# Nanobody variants against a DUF4288 protein

Target, a DUF4288 domain-containing protein from Magnetococcaceae: MIEYMVKPELQLVIAEFIGDIPFDELLYWHLELAARDDYQAHYFGLADMRRANMLATPQEVAELDALNEEQQIVTGRWAVLVATPREAAMAAHYENLKGSKHPMRYFSTLQAAAEYLEFDLTGYLPEEV

Starting nanobody, numbered sequentially along the chain: QVQLQESGGGLVQAGGSLRLSCAASRSLKDKTIFNWYRQPPGMQRELVATISKEKYTYYADSVKGRFTISRDRARNTVYLQMNSLKPEDTGVYYCNAIERDYPGSRGDEYWGQGTQVTVSS

Folding the sequences together gives this model.
């Protein structure tokens, strides 16, 4: 399940990913976000994945990366919030090896994600899950 | 309470073209997500193409550059133009629609009964 809000006055998207998240739900979320009248590609975003089980395969992740490169759905700075520092370190290492062009970073604390986004996230998401 | 009816399948030689149609029994919301899936013989069903709001499209790598999805709101119909067909494109093609009030909400999902596409060498 993906629950999210677009805050155009803040140029920000806040998304919470909960439970099993298959590739088709990620795909639909990208296409639906791009189609919103109150969204622009340069908005910053938070993807809270602390309660998510991401089911996309590496091949499917590569297809989403290619989709975004082609269609420029997301171009702004994005913070991905994961459950543990180990997960954040592993994801950051993978992103460096991939050479991803989209400015996306992984964090294990809400405070670190907020610093990267240059926005105070207090009141929008719980600090701990 | 929405019926999706596929048509346009059949037998075609490799290198040929087909256009599949998926007619909906009523008008669906502008933001409705439409998919084409296919099930090759003896294999799992796989996603082929997706369209949202007539503009935002996805294609599986295996069909990219050869297939085009489009939507005609006036006819309540979604199309799959299939060019440069290969024997590997053989399978039953299903239309699917996801009608939601807003992104990420629970919505209604509709499936067609499928249309057979057979590509001979």
């Amino acid at each position: 399940m993906i629950e999210y809000m677009v805050k155009p006055e803040l140029q920000l998207v806040i998304a919470e990913f909960i439970g099993d998240i298959p590739f088709d739900e990620l795909l639909y979320w990208h296409l639906e976000l791009a189609a919103r009248d109150d969204y622009q590609a340069h908005y910053f975003g938070l993807a809270d994945m602390r309660r998510a089980n991401m089911l996309a395969t590496p091949q499917e992740v590569a297809e989403l990366d290619a989709l975004n490169e082609e269609q420029q759905i997301v171009t702004g700075r994005w913070a991905v919030l994961v459950a543990t520092p180990r997960e954040a370190a592993m994801a950051a290492h993978y992103e460096n090896l991939k050479g991803s062009k989209h400015p996306m970073r992984y964090f294990s604390t809400l405070q670190a994600a907020a610093e990267y986004l240059e926005f105070d996230l207090t009141g929008y998401l719980p600090e701990e899950v | 309470q929405v019926q999706l009816q596929e048509s346009g399948g059949g037998l075609v030689q490799a290198g040929g073209s087909l256009r599949l149609s998926c007619a909906a029994s009523r008008s669906l919301k502008d933001k409705t997500i439409f998919n084409w899936y296919r099930q090759p013989p003896g294999m799992q069903r796989e996603l082929v193409a997706t369209i949202s709001k007539e503009k935002y499209t996805y294609y599986a790598d295996s069909v990219k550059g050869r297939f085009t999805i489009s939507r005609d709101r006036a006819r309540n119909t979604v199309y799959l133009q299939m060019n440069s067909l290969k024997p590997e494109d053989t399978g039953v093609y299903y239309c699917n629609a996801i009608e939601r009030d807003y992104p990420g909400s629970r919505g209604d999902e509709y499936w067609g009964q499928g249309t057979q596409v057979t590509v001979s060498s």

All structures and binding effects described here were computed, and none was measured in a laboratory.

Variant 1. Lys53→Arg + Tyr56→Met + Tyr58→Thr altered CDR2. Lys53 had met target Ala35 and Asp37, Tyr56 had covered target Leu31, Ala34 and Ala35, and Tyr58 had lain against target Phe23 and Leu27 while hydrogen-bonding to Glu63. Predicted binding worsened sharply, and the starting design remained the incumbent. The variant could not be placed reliably. Stripping both aromatic rings from a largely nonpolar patch may have been responsible.

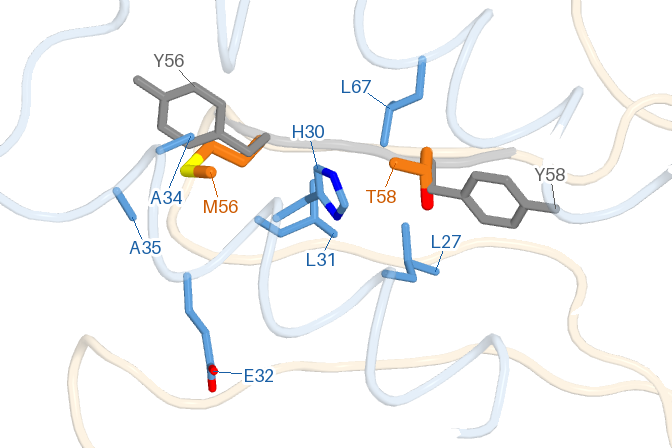
Tyr56→Met and Tyr58→Thr overlaid on the earlier pose near target Leu27, Leu31 and Ala34, with old side chains gray, new ones orange and target residues blue. Each close-up shows one of several predicted models, with close polar atoms joined by dashes; a bond that most other predictions lack is treated as absent in the text.

Variant 2. Leu28→Ile + Ile33→Leu + Ser52→Asn spanned CDR1 and CDR2. Leu28 had no stable contact, Ile33 had rested on target Tyr28 and Glu32, and Ser52 had only grazed target Leu31 and Ala35. Here the changes raised predicted binding, and the variant became the incumbent. Leu33 additionally reached target Leu31, Asn52 hydrogen-bonded to that residue's backbone, and framework Tyr37 gained a hydrogen bond to target Asp24. This closer fit to the helix probably outweighed the loss of Tyr56's contact with target Leu31 and Arg100's salt bridge to target Glu25.

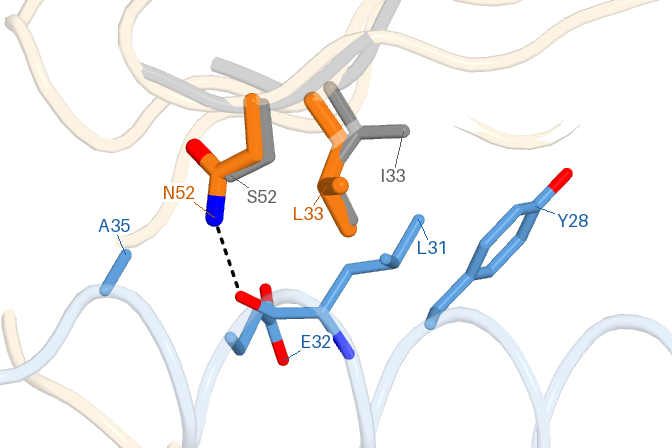
Ile33→Leu and Ser52→Asn beside target Tyr28, Leu31, Glu32 and Ala35.

Variant 3. Glu54→Arg + Tyr56→Leu replaced a glutamate with no lasting contact and a tyrosine that lay on target Ala34 and Ala35, hydrogen-bonded to the Ala34 backbone. In the model, this left the nanobody worse at binding. Arg54 engaged target Ala35 and Asp37, and Leu56 met target Leu31 and Gln71. However, Lys53 lost its bridge to target Asp37 and Thr57 its backbone hydrogen bond to target Gln71, so the new contacts may merely have displaced old ones.

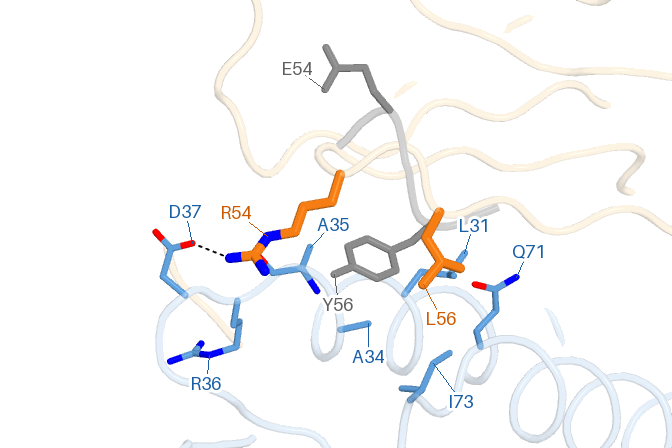
Glu54→Arg and Tyr56→Leu near target Leu31, Ala35, Asp37 and Gln71.

Variant 4. Lys29→Ser + Glu54→Arg + Tyr56→Leu again gave up the tyrosine's hold on target Ala34 and Ala35; the other two residues had no steady partners. The computed call on binding was strongly unfavorable. Arg54 bridged to target Asp37 without bonding to the Ala35 backbone, Leu56 reached target Leu31, Gln71 and Ile73, and Thr57 again lost its bond. Ser29, the only difference from variant 3, made no stable contact, so any effect was presumably indirect.

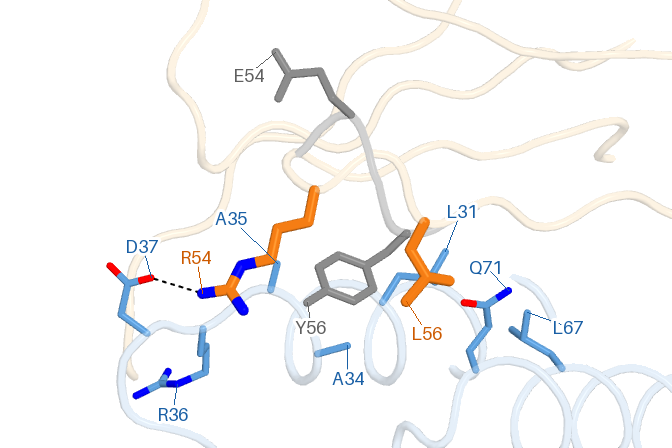
Glu54→Arg and Tyr56→Leu with target Leu31, Ala35, Asp37 and Gln71.

Variant 5. Asp30→Ser + Glu54→Arg + Tyr102→Glu changed one residue in each CDR, none in sustained contact with the target. Against the incumbent, the variant lost heavily on predicted affinity. The replacements, even Arg54, found no partners, and Leu33 slipped off target Leu31. The contacts offered little explanation for so large a drop.

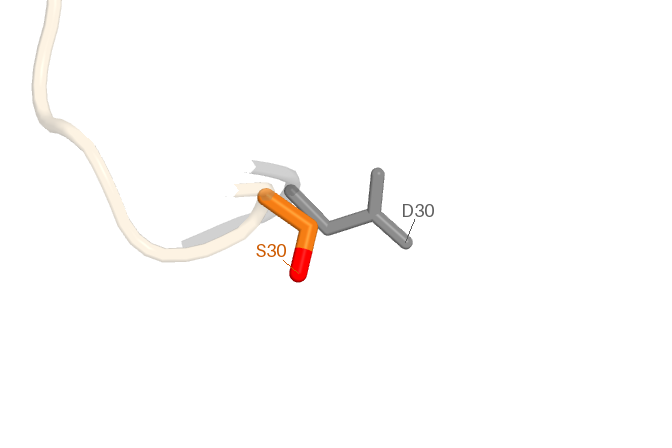
Asp30→Ser, with no target residue near enough to draw.

Variant 6. Glu54→Arg + Lys55→Asp + Tyr56→Leu rewrote three consecutive CDR2 residues, of which only Tyr56 had held the target, at Ala34 and Ala35. Predicted binding improved, and this became the incumbent. Arg54 lay against target Ala35, hydrogen-bonded to its backbone and formed a salt bridge with Asp37. Leu56 met target Leu31 and Gln71, while Thr57's bond was lost. Only Lys55→Asp separated this from variant 3, so it made the difference in this setting. Asp55 had no steady target contact, but may have stabilized the loop beside the new arginine.

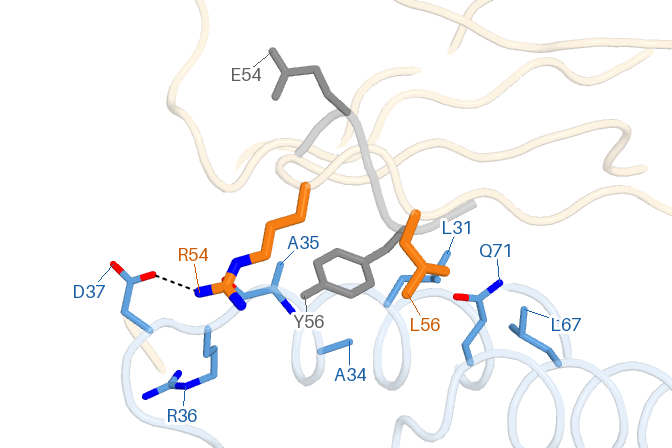
Glu54→Arg and Tyr56→Leu among target Leu31, Ala34, Ala35, Asp37 and Gln71.

Variant 7. Leu33→Val + Lys53→Arg + Arg54→Ser altered the leucine spanning target Tyr28, Leu31 and Glu32, the lysine on target Ala35, and the arginine holding target Ala35 and Asp37. These changes greatly lowered predicted binding. Val33 reached only target Tyr28, Ser54 just brushed Ala35, and Tyr37 lost its hydrogen bonds to target Asp24 and Tyr28. A new Arg53 bridge to target Glu32 apparently could not compensate for the shorter side chains.

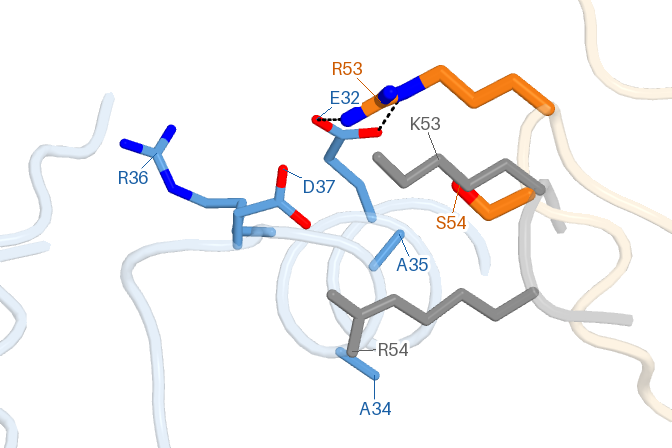
Lys53→Arg and Arg54→Ser near target Glu32, Ala35 and Asp37.

Variant 8. Arg54→Glu + Tyr58→Trp reversed the charge facing target Asp37 and enlarged the ring that touched target Phe23, Leu27 and Glu63. The nanobody was modelled as a weaker binder. Trp58 kept the nonpolar contacts and added target Leu67, but lost the hydrogen bond to Glu63. Glu54 retained only contact with target Ala35. The forfeited polar bonds likely cost more than the larger ring gained.

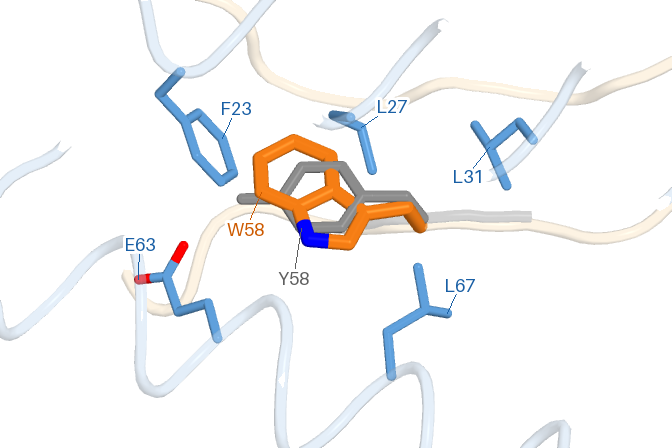
Tyr58→Trp beside target Phe23, Leu27, Glu63 and Leu67.

Variant 9. Lys31→Leu + Lys53→Asn removed two lysines, the first without a stable partner and the second resting on target Ala35. The predicted effect on binding was favorable, and the variant became the incumbent. Neither replacement made substantial contact. Elsewhere, Thr32 settled on target Glu32 and Pro103 on target Arg36, while Thr50 left target Tyr28. The benefit may have come from a small repositioning of the loops, and could not be assigned to either change alone.

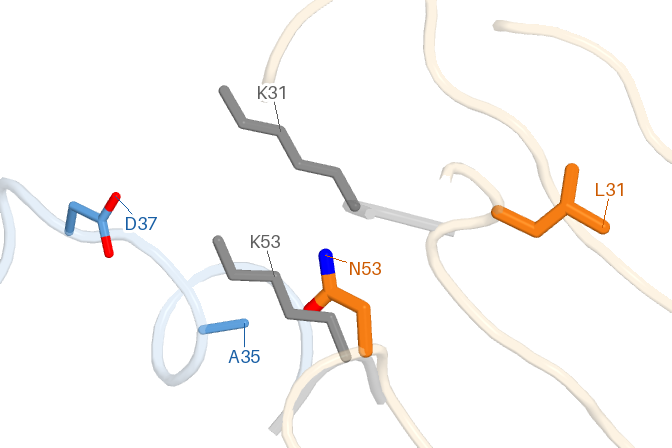
Lys31→Leu and Lys53→Asn, shown with target Ala35 and Asp37.

Variant 10. Asn35→Tyr + Pro103→Trp put large rings in place of an asparagine that touched and hydrogen-bonded to target Tyr28 and a CDR3 proline on target Arg36. The variant fell far behind the incumbent in predicted affinity. No dependable binding arrangement emerged. Crowding around target Tyr28 or loss of the proline's loop constraint were both plausible causes.

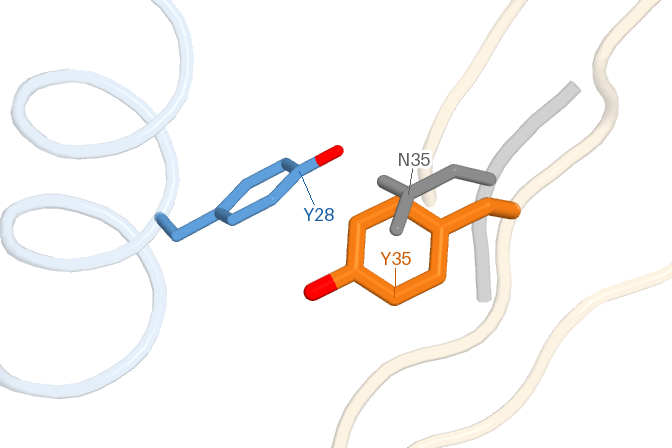
Asn35→Tyr next to target Tyr28.

Variant 11. Leu33→Lys + Asn53→Lys + Arg54→Lys replaced the leucine on target Tyr28, Leu31 and Glu32, an asparagine skimming target Ala35, and the arginine bridging to target Asp37. Computed binding deteriorated severely, with no trustworthy pose. Lys33 would bring charge into a mostly nonpolar contact, and Lys54 lacks arginine's broad hydrogen-bonding group, either of which might have hurt.

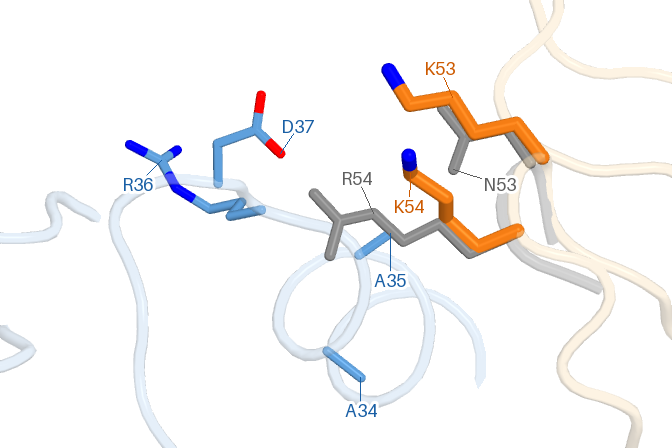
Asn53→Lys and Arg54→Lys overlaid on the earlier pose near target Ala35 and Asp37.

Variant 12. Ile28→Leu + Arg54→Glu + Leu56→Phe changed a noncontacting isoleucine, the arginine at target Ala35 and Asp37, and the leucine now nestled among target Leu31, Gln71 and Ile73. Here predicted binding dropped steeply. Glu54 touched only target Ala35, and Phe56 only target Ala34. Thr32 and framework Leu47 also parted from target Glu32 and Asp24, respectively. Losing both the salt bridge and the leucine's fit probably loosened CDR2.

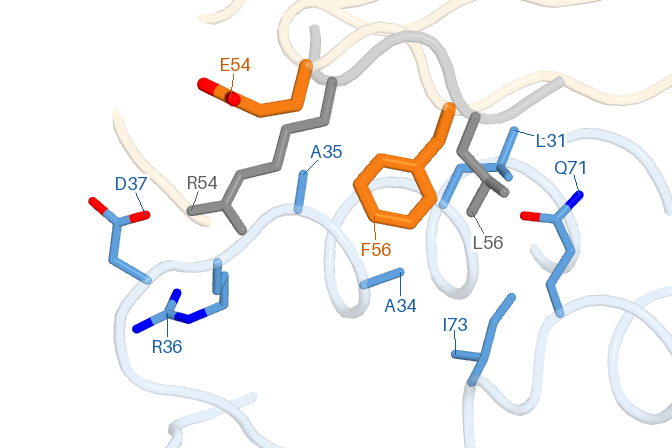
Arg54→Glu and Leu56→Phe near target Leu31, Ala34, Asp37 and Ile73.

Variant 13. Leu33→Tyr + Leu56→Tyr + Ile98→Leu altered the two leucines flanking target Leu31 and a CDR3 isoleucine on target Tyr28. The model suggested poorer binding. Tyr56 regained its original contacts, Thr57 its bond to target Gln71, and Leu98 stayed on target Tyr28. Tyr33 hydrogen-bonded to the target Tyr28 backbone but no longer covered Leu31 or Glu32. Thr32, Asn35 and Tyr37 also lost contacts, suggesting a worse fit along the helix.

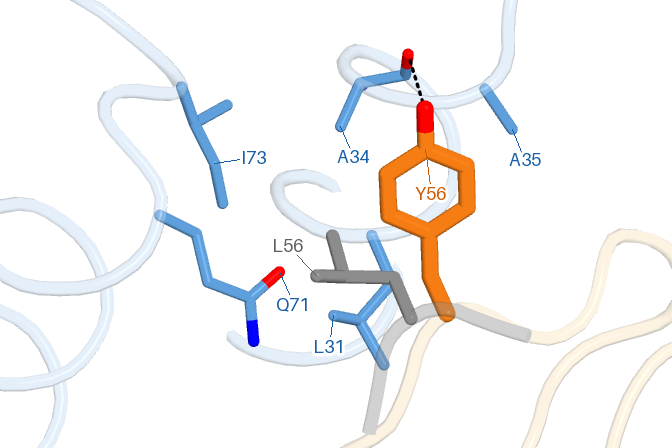
Leu56→Tyr among target Leu31, Ala34, Ala35, Gln71 and Ile73.

Variant 14. Leu33→Ile + Arg54→Glu restored two starting residues, replacing the leucine on target Tyr28, Leu31 and Glu32 and the arginine at target Ala35 and Asp37. The computed verdict was markedly unfavorable. Ile33 missed target Leu31, Glu54 kept only its contact with target Ala35, and Leu47 and Leu56 lost target Asp24 and Ile73, respectively. Isoleucine's earlier branch point and an acid near target Asp37 may both have contributed.

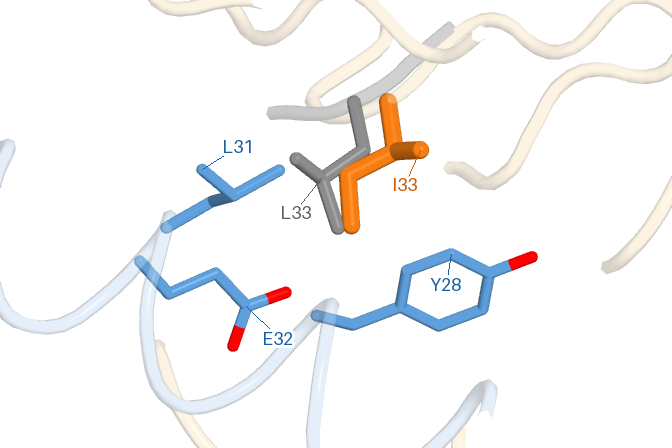
Leu33→Ile against target Tyr28, Leu31 and Glu32.

Variant 15. Leu33→Tyr + Asn52→Val + Tyr58→Arg changed the leucine over target Leu31, the asparagine bonded to its backbone, and the tyrosine at target Phe23, Leu27 and Glu63. The variant trailed the incumbent badly on predicted affinity, and its placement was uncertain. Valine cannot supply the side-chain hydrogen bond, and arginine probably suited the nonpolar patch poorly.

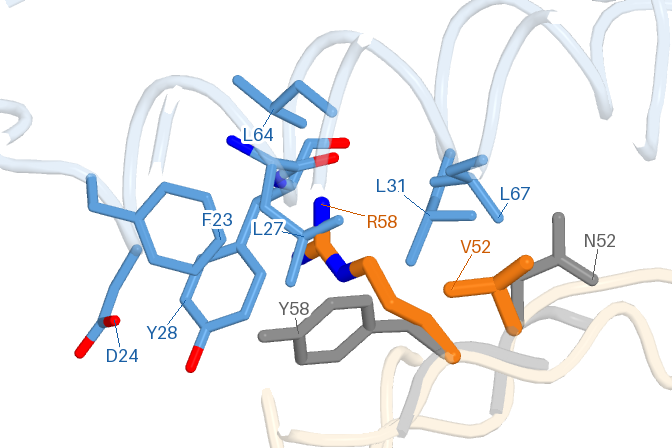
Asn52→Val and Tyr58→Arg overlaid on the earlier pose near target Phe23, Leu27 and Leu31.

Variant 16. Asn35→Trp + Asn52→Trp + Asn96→Arg enlarged three asparagines. Asn35 had hydrogen-bonded to target Tyr28, Asn52 to the target Leu31 backbone, and Asn96 had lightly touched target Tyr28. Predicted binding worsened greatly, and no reliable complex was found. The added bulk likely left too little room for the target helix.

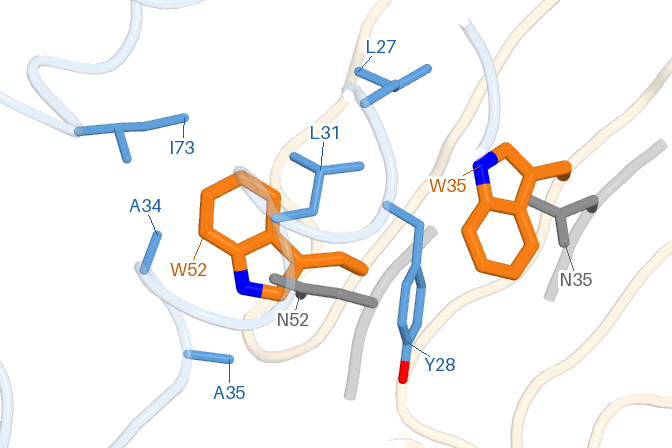
Asn35→Trp and Asn52→Trp near target Tyr28, Leu31 and Ala35.

The best design was variant 9, which also carried the changes from variants 2 and 6. It was predicted to bind far better than the start, with moderate confidence in the modelled interface.

Final nanobody: QVQLQESGGGLVQAGGSLRLSCAASRSIKDLTLFNWYRQPPGMQRELVATINNRDLTYYADSVKGRFTISRDRARNTVYLQMNSLKPEDTGVYYCNAIERDYPGSRGDEYWGQGTQVTVSS

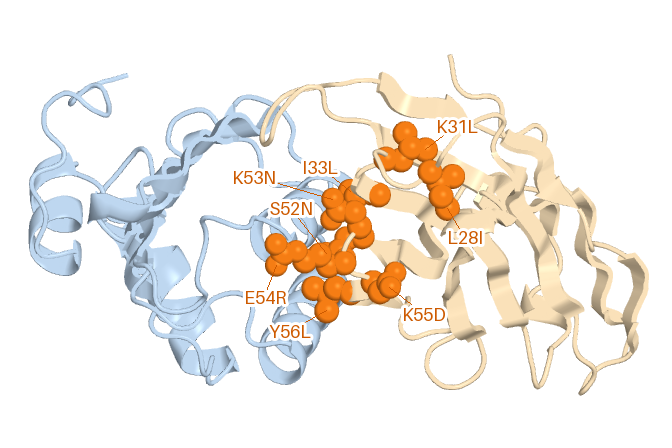
The final complex, with the target pale blue, the nanobody pale orange and side chains that differ from the start as orange spheres.

The predictions favored a close fit along the target helix bearing Tyr28, Leu31 and Glu32. On the nanobody, that meant leucine at 33, compact hydrogen-bonding asparagines at 35 and 52, and an aliphatic residue at 98. In CDR2 they favored Tyr58, with its ring on target Phe23 and Leu27 and its hydroxyl available to Glu63. Arg54, facing target Ala35 and Asp37, and Leu56, against target Leu31, Gln71 and Ile73, were favored together only when accompanied by Asp55. Around this core, Tyr37 hydrogen-bonded to target Asp24 and Tyr28, while Lys64 and Arg100 paired with target Glu70 and Glu32, respectively.

The predictions argued against bulky rings at 35 or 52, replacing Leu33, removing the aromatic ring at 58, and giving up Arg54 once its loop was established. Because changes came in groups, these preferences remain inferences. Extra positive charge was no general remedy, despite the target's many acidic residues.